Mutating a helical minibinder against ribosomal protein bS6

The target, small ribosomal subunit protein bS6 from Alphaproteobacteria: MALYEHTFIARQDLSTAQAEGLIEHFQQVLTDNGGSVSDTEYWGLKTMAYKINKNRKGHYAYMRSDAPSAAVQEMERLMRLHDDVMRVLTVRVDEHEEGPSAVIQAKNARDERGPRRDRGPRRD

The starting design, a minibinder of 93 residues: EPSAVELFRRLLESFIHAFQANSSSNDEAAERMLRLMEILLFLLEAIEEGGSEDEDDYDEDDEEFYESEEDLRDQFYLAYDIVMLYLEGFRSQ

Modelled complex:
Amino acid sequence: MALYEHTFIARQDLSTAQAEGLIEHFQQVLTDNGGSVSDTEYWGLKTMAYKINKNRKGHYAYMRSDAPSAAVQEMERLMRLHDDVMRVLTVRVDEHEEGPSAVIQAKNARDERGPRRDRGPRRD
Amino acid sequence: EPSAVELFRRLLESFIHAFQANSSSNDEAAERMLRLMEILLFLLEAIEEGGSEDEDDYDEDDEEFYESEEDLRDQFYLAYDIVMLYLEGFRSQ
């Protein structure tokens, strides 16, 4: 048993609901294999640093787990075989943080300071 | 299109500047970023070695981390994107 953080990217042509369904699906895979999931986050449809198959965006998803390594390996195997999952990253951690991830916290801080949303591509 | 090495170097320089400029650094955000940077270094080394050496150190013999070069590259770009999101927030704090 160890603590993990999981991030994956789903195809951009999925709806938000479909992307969130994938998160629930992989939660179930972990719990079916003896793990537990303490938290999940949907980070949104975001631009990727390197495009895949003409796609420049993907749905970013995040989970915190406490699981046997075998359960994580099985979930990752299924993620890599899944038609809608493009990228997977798992990080072992010593402890889970309480509350939203730094990504969500950073988004919230930026939203408080940004007077204009969707201002256009050019900022500088 | 910049290489993985070039992207990582730019990211590392940006992180060092942002981290040093915030002398009091938030413990949770800073620790998370440092862990992600360590993961980026690991993935970058794996990609550079895997390009010509499949069987040396962590290779196919390491079951937990056995992955094709394509998979390692995908993981690197995802980790890079995550660190960029963290740096964006760290600079705004």

The site was the face of the target's beta sheet and the loops and helices around it. In the starting complex, the binder's third helix lay across this face, setting Leu78 among target Thr7, Ile9, Arg87, Val88 and Leu89, and Ile82 against target Thr7 and Trp43. Binder Tyr77, Tyr80 and Asp81 met the target loop that runs from Met48 through Tyr50. The binder's second helix brought Ile39 to target Val91 and Arg32 to target Glu5 and Glu97.

All structures and binding outcomes here came from a structure prediction model, and none was measured. Each design was made from the best one so far, the incumbent, and compared with it.

The first design, Asp81Ala, was predicted to weaken binding. Binder Asp81 had rested against target Met48, Ala49 and Tyr60, with hydrogen bonds to Tyr60 and to the backbone of Ala49. A methyl side chain can make neither bond, which probably explains why the mutant could not be placed reliably on the target.

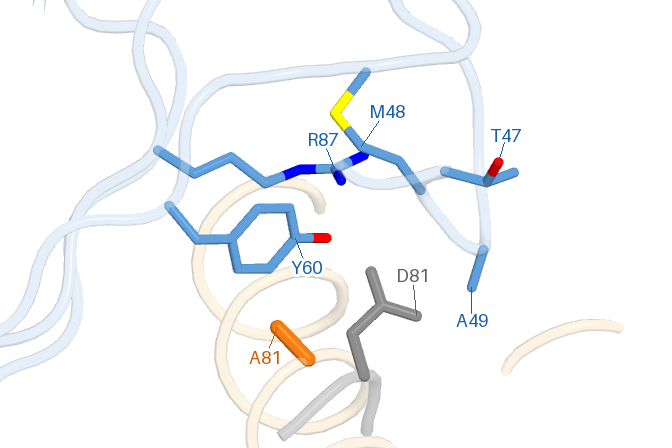
Asp81Ala overlaid on the incumbent's pose, with the old side chain in gray, the new one in orange, and target residues including Met48, Ala49 and Tyr60 in blue. Here and below, any dashes link polar atoms that lie close in one sampled model; the text counts only contacts that most of the models share.

Arg32Thr + Ile82Val gave a poorer predicted binder, with no dependable docking. Threonine cannot replace the salt bridges from binder Arg32 to target Glu5 and Glu97, and valine offers target Thr7 and Trp43 one carbon less than isoleucine did. Either loss could have been responsible.

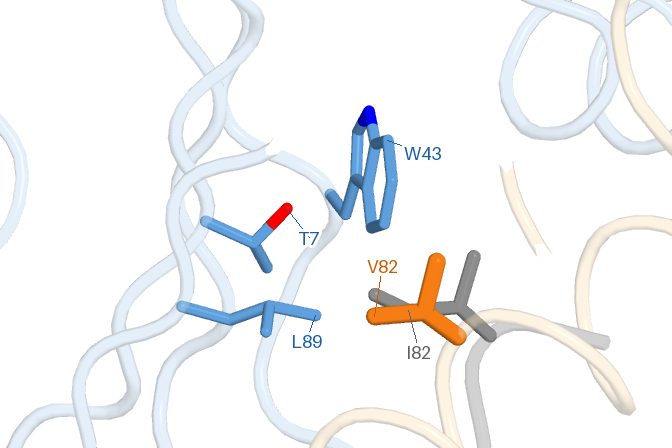
Ile82Val with target Thr7, Trp43 and Leu89.

With Glu1Lys + Glu64Asp + Asp74Glu + Leu78Trp, predicted affinity decreased. Binder Glu1 had hydrogen-bonded to target Tyr50, whereas Glu64 and Asp74 had only grazed the target. I would suspect the tryptophan, a large ring in a place that leucine already filled, but the new complex was too uncertain to confirm crowding.

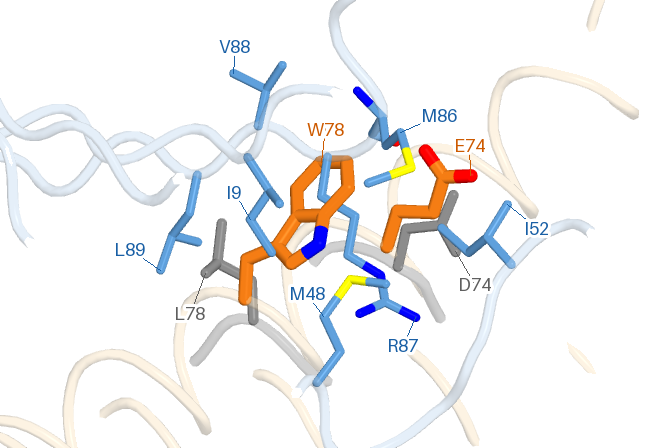
Leu78Trp and Asp74Glu superimposed on the incumbent's pose, near target Ile9, Met86, Arg87 and Leu89.

Tyr77Val, on its own, was predicted to be damaging. The binder's tyrosine had lain against target Tyr50 and Arg87, and without it no convincing complex emerged. An aromatic ring offers a broad surface to such neighbors, while valine is probably too short to reach them and is also less comfortable in a helix.

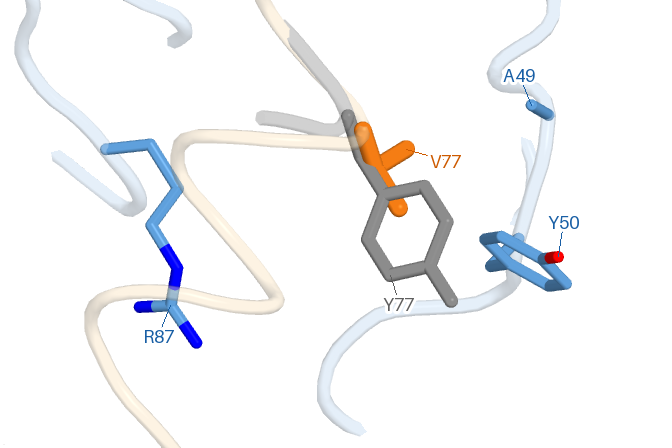
Tyr77Val beside target Ala49, Tyr50 and Arg87.

The design carrying Glu64Gln + Leu78Met + Leu85Ser + Glu88Asp was predicted to bind worse, and its position on the target was unresolved. Both binder glutamates had been marginal to the interface, so the leucines are the likelier cause. Methionine is more flexible than the leucine it replaced on the sheet, and serine lacks the hydrocarbon that binder Leu85 had laid against target Lys46.

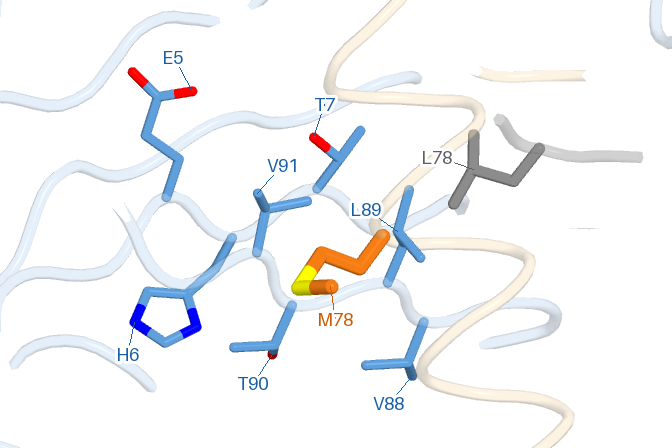
Leu78Met overlaid on the incumbent's pose, with target Thr7, Val88, Leu89 and Val91 among the residues drawn.

Next came Arg32Tyr, which lowered predicted affinity. There was no trustworthy geometry in which to inspect the tyrosine, but this mutation did isolate binder position 32. A neutral ring cannot form salt bridges with target Glu5 and Glu97, so the result suggests that this acidic patch prefers a positive charge.

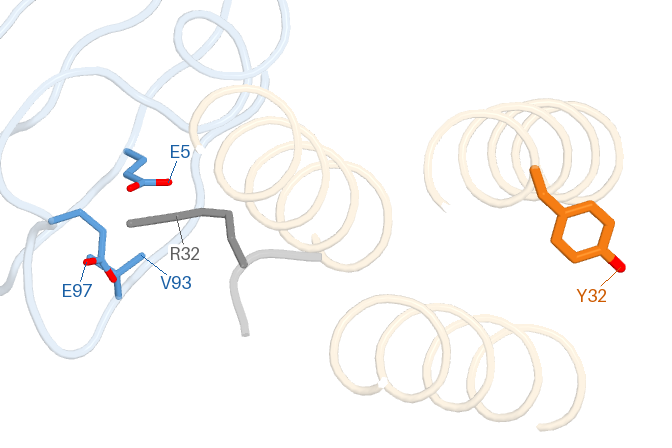
Arg32Tyr placed on the incumbent's pose, facing target Glu5, Val93 and Glu97.

Ile82Met was predicted to be tolerated, with binding about unchanged. Methionine contacted target Thr7 and Trp43 just as isoleucine had, so a nonpolar side chain of similar volume seems sufficient there. As it brought no gain, the starting design remained the incumbent.

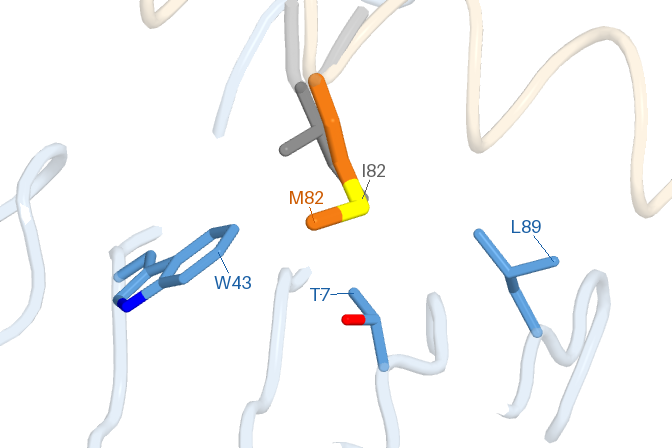
Ile82Met next to target Thr7, Trp43 and Leu89.

Arg32Ala + Tyr77Leu was predicted to weaken binding. It removed the charge facing target Glu5 and Glu97 together with the ring facing target Tyr50 and Arg87, and the binder found no well-defined seat. Because both changed at once, this does not tell us whether leucine alone could stand in for the tyrosine.

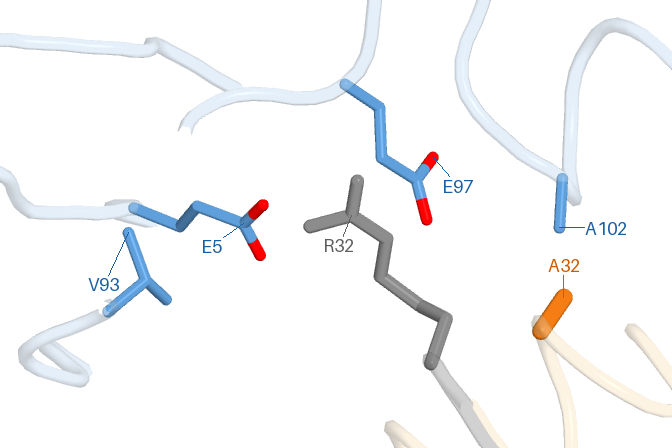
Arg32Ala with target Glu5, Val93, Glu97 and Ala102.

The single mutation Asp81Asn made a poorer predicted binder. Asparagine has nearly the shape of aspartate, yet the docking became unreliable. The likely reason is that a charged carboxylate accepts hydrogen bonds from the target's Ala49 backbone and Tyr60 better than a neutral amide, in which one acceptor has become a donor.

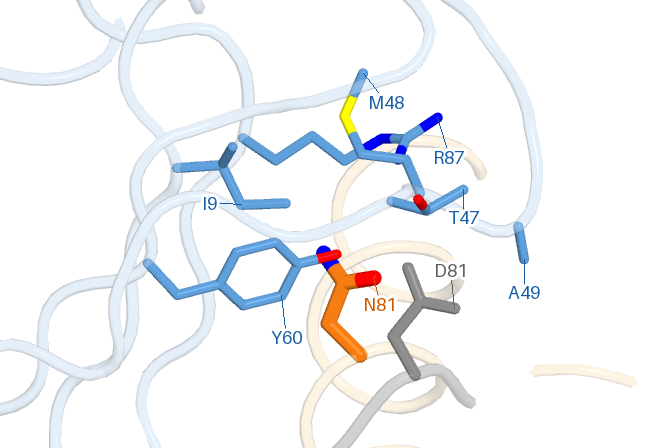
Asp81Asn superimposed on the incumbent's pose, near target Met48, Ala49 and Tyr60.

Predicted affinity fell with Glu1Gly + Arg35Leu + Leu78Ile + Ala79Gly, and no clear binding mode remained. Binder Glu1 had contacted target Tyr50, while Arg35 and Ala79 had made only glancing contacts. Isoleucine branches closer to the backbone than leucine and may fit the sheet differently, and a glycine beside it could loosen the helix, but these effects cannot be separated.

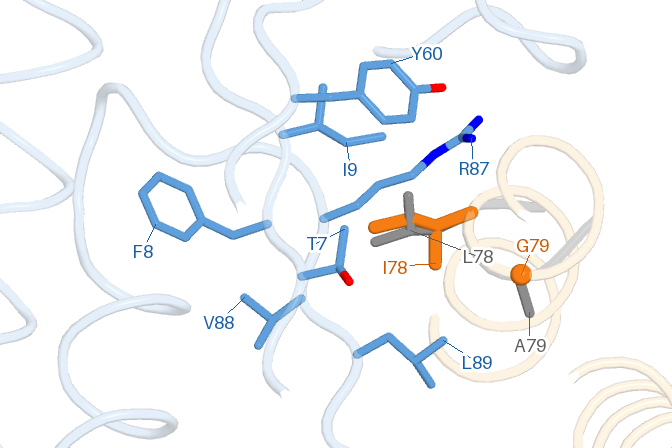
Leu78Ile and Ala79Gly with target residues including Thr7, Ile9, Arg87 and Leu89.

Ile39Ser + Leu43Tyr + Gln75His + Asp81Arg was predicted to be damaging. Binder Ile39 had covered target Val91, and Gln75 had leaned on target Leu89, with Leu43 just within reach of it. The new arrangement was uncertain. Replacing the short acid at binder position 81 with a long cation could be explanation enough, although serine also gave up nonpolar surface.

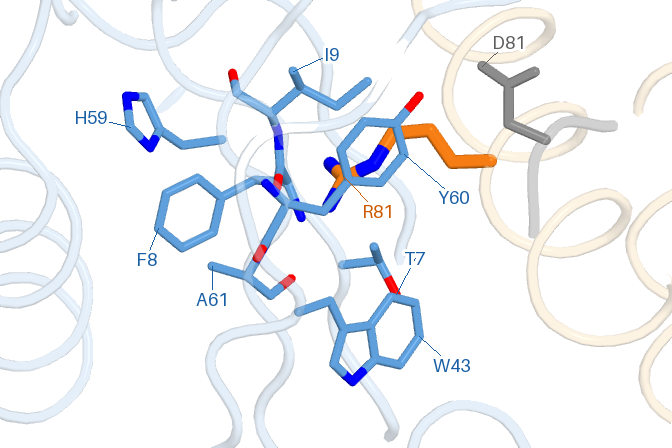
Asp81Arg overlaid on the incumbent's pose, near target Thr7, Ile9, Trp43 and Tyr60.

The pair Arg32Tyr + Asp81Gln was predicted to bind worse and yielded no credible complex. The tyrosine had already been unfavorable alone, so the glutamine's share is unknown. Being longer than aspartate and uncharged, it would seem a poor partner for the target's Ala49 backbone and Tyr60.

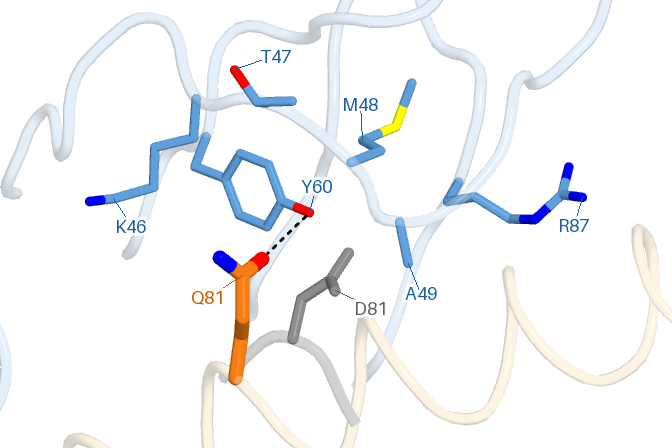
Asp81Gln with target Lys46, Met48, Ala49 and Tyr60 among its surroundings.

For Leu78Tyr + Asp81Tyr, predicted affinity decreased. These binder positions lie about a helical turn apart, one previously on the target's sheet and the other bonded to target Ala49 and Tyr60. Bulky rings at both plausibly kept the helix from settling, though the placement was too doubtful to show how.

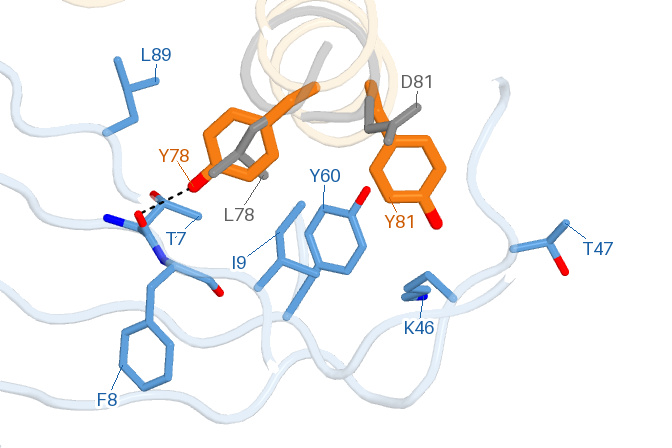
Leu78Tyr and Asp81Tyr near target Thr7, Ile9, Lys46, Tyr60 and Leu89.

Asp71Ile + Gln75Lys was predicted to strengthen binding greatly. The contacts do little to explain so large a change. Binder Ile71 only brushed target Arg80, as the aspartate had, and Lys75 kept the glutamine's contact with target Leu89 while bringing a positive charge close to that same arginine, ordinarily a liability. Perhaps isoleucine suited the helix better, or lysine helped offset the binder's many acids, but neither mutation was tested alone. Both were carried forward in the new incumbent.

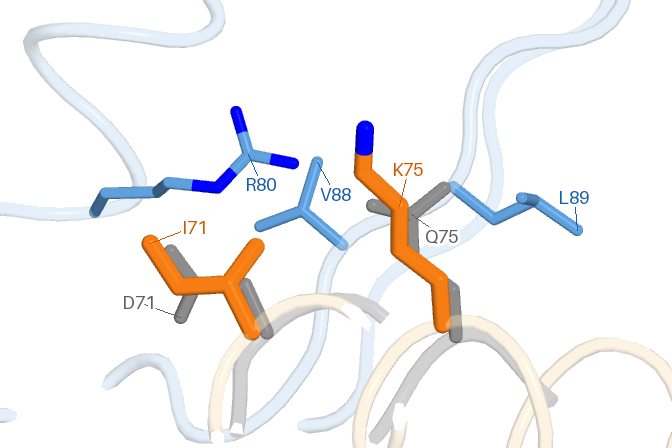
Gln75Lys and Asp71Ile with target Arg80, Val88 and Leu89.

On that background, Asp74Ser was predicted to be advantageous. In the incumbent, binder Asp74 had come to form a salt bridge with target Arg87, whereas serine only skimmed target Met86, Arg87 and Val88. Binder Asp81 also lost its packing against target Ala49. These losses do not account for a gain, though a small neutral residue may cost less to strip of water than a carboxylate. Ser74 was kept, and this design became the incumbent.

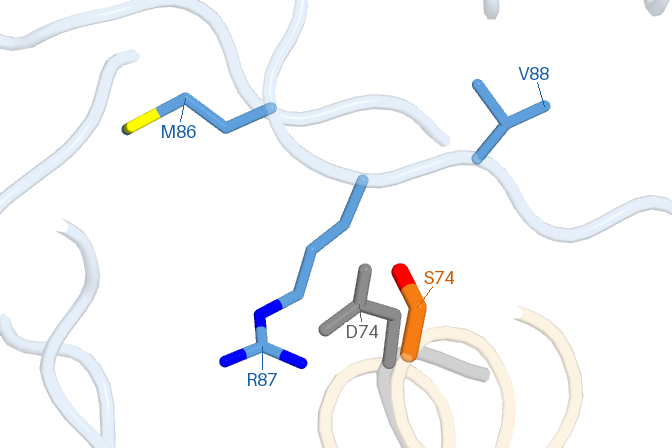
Asp74Ser beside target Met86, Arg87 and Val88.

Arg35Ser produced a far poorer predicted binder. Although peripheral at the start, binder Arg35 by now lay along target Val91 and hydrogen-bonded to the backbone of target Arg92. Serine made no lasting contact, and binder Arg32, a turn away, lost its packing against target Glu5. The long arginine apparently helped hold the second helix to this strand, and it stayed in the incumbent.

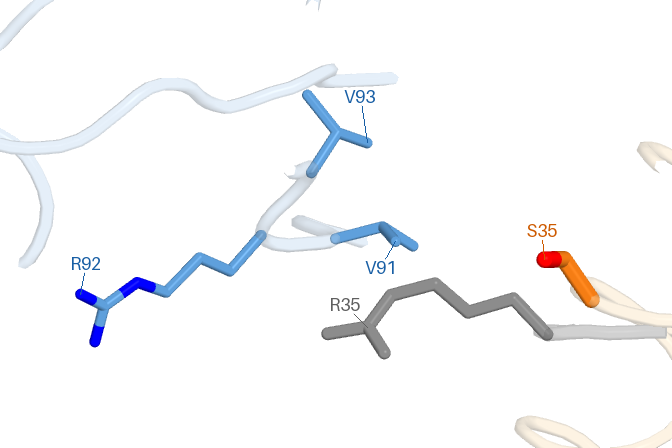
Arg35Ser with target Val91, Arg92 and Val93.

With Ile71Trp + Lys75Leu, predicted affinity dropped steeply. In the incumbent, binder Ile71 sat against target Arg80 and Lys75 against target Leu89, while the mutant could not be docked with any assurance. Any relief from removing the like charge near target Arg80 was evidently outweighed. Tryptophan may have been too large, or the lysine more useful than its contacts implied.

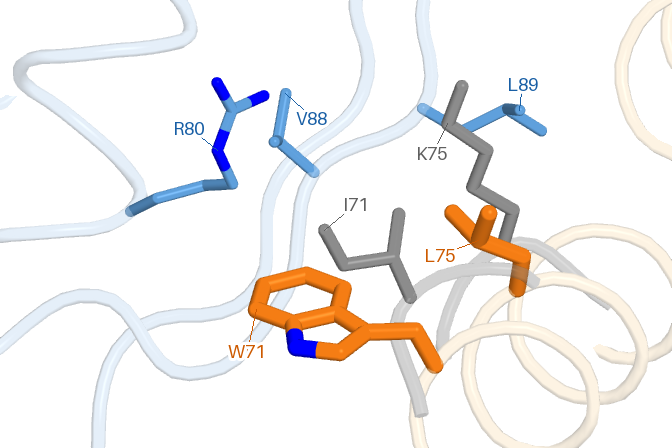
Ile71Trp and Lys75Leu near target Arg80, Val88 and Leu89.

Glu31Lys + Arg32Lys + Leu72Thr + Gly89Ala was predicted to bind better. Binder Arg32 had at this stage a salt bridge to target Glu5 and a hydrogen bond to the backbone of target Glu95. Lys32 gave up that bond but paired with both target Glu5 and Glu97, and Lys31 came just within reach of target Glu95, where the glutamate had made no persistent contact. Binder Ala89 settled against target Ala102, whereas glycine had only grazed target Ala106. Position 72 stayed clear of the target, and elsewhere binder Ser74 gained a hydrogen bond to target Arg87. Better charge matching and the added methyl are both plausible contributors, but no one mutation can take the credit. All four were kept.

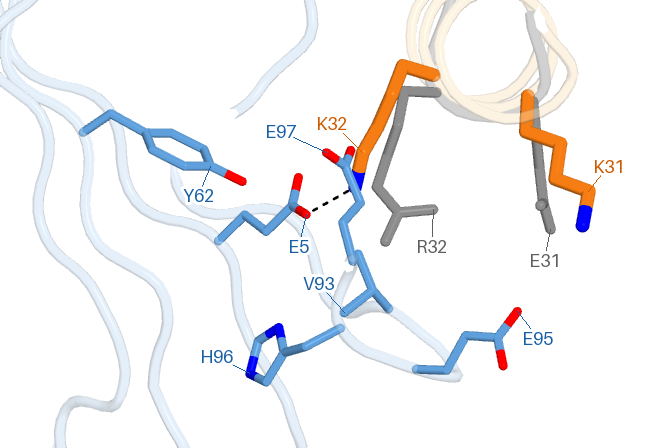
Arg32Lys and Glu31Lys with target residues including Glu5, Glu95 and Glu97.

That design was the best overall, with a confidently modelled interface and far better predicted binding than the start. It carried Glu31Lys + Arg32Lys + Asp71Ile + Leu72Thr + Asp74Ser + Gln75Lys + Gly89Ala.

Its sequence: EPSAVELFRRLLESFIHAFQANSSSNDEAAKKMLRLMEILLFLLEAIEEGGSEDEDDYDEDDEEFYESEEITRSKFYLAYDIVMLYLEAFRSQ

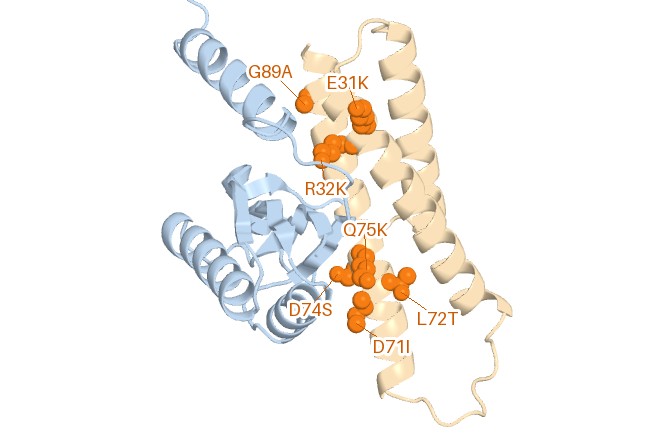
The whole final complex, with the target in pale blue, the binder in pale orange and the side chains that differ from the start as orange spheres.

Against this target, the predictions favor a helix that lays medium-sized nonpolar side chains on the sheet and anchors itself at the neighboring loop. On the binder, that means an aspartate at 81 to bond with target Tyr60 and the Ala49 backbone, and a tyrosine at 77 against target Tyr50 and Arg87, both supported by single mutations. Position 82 can be isoleucine or methionine. Leucine at 78 looks worth keeping at the center, although its replacements always came with other mutations, and binder Ile39, Leu85, Tyr86 and Ala89 extend the modelled packing.

Around that core, the predictions favor a positive side chain at binder position 32 for target Glu5 and Glu97, and an arginine at 35 to reach the backbone of target Arg92. They prefer serine to aspartate at 74, and Ile71 with Lys75 as a pair near target Arg80 and Leu89. They argue against neutralizing 32 or 81, shortening 35 or 77 and, less certainly, putting large aromatic rings at 71 or 78. They also caution against judging by charge pairs alone, since predicted binding improved in one design that lost a salt bridge and in another that brought like charges together.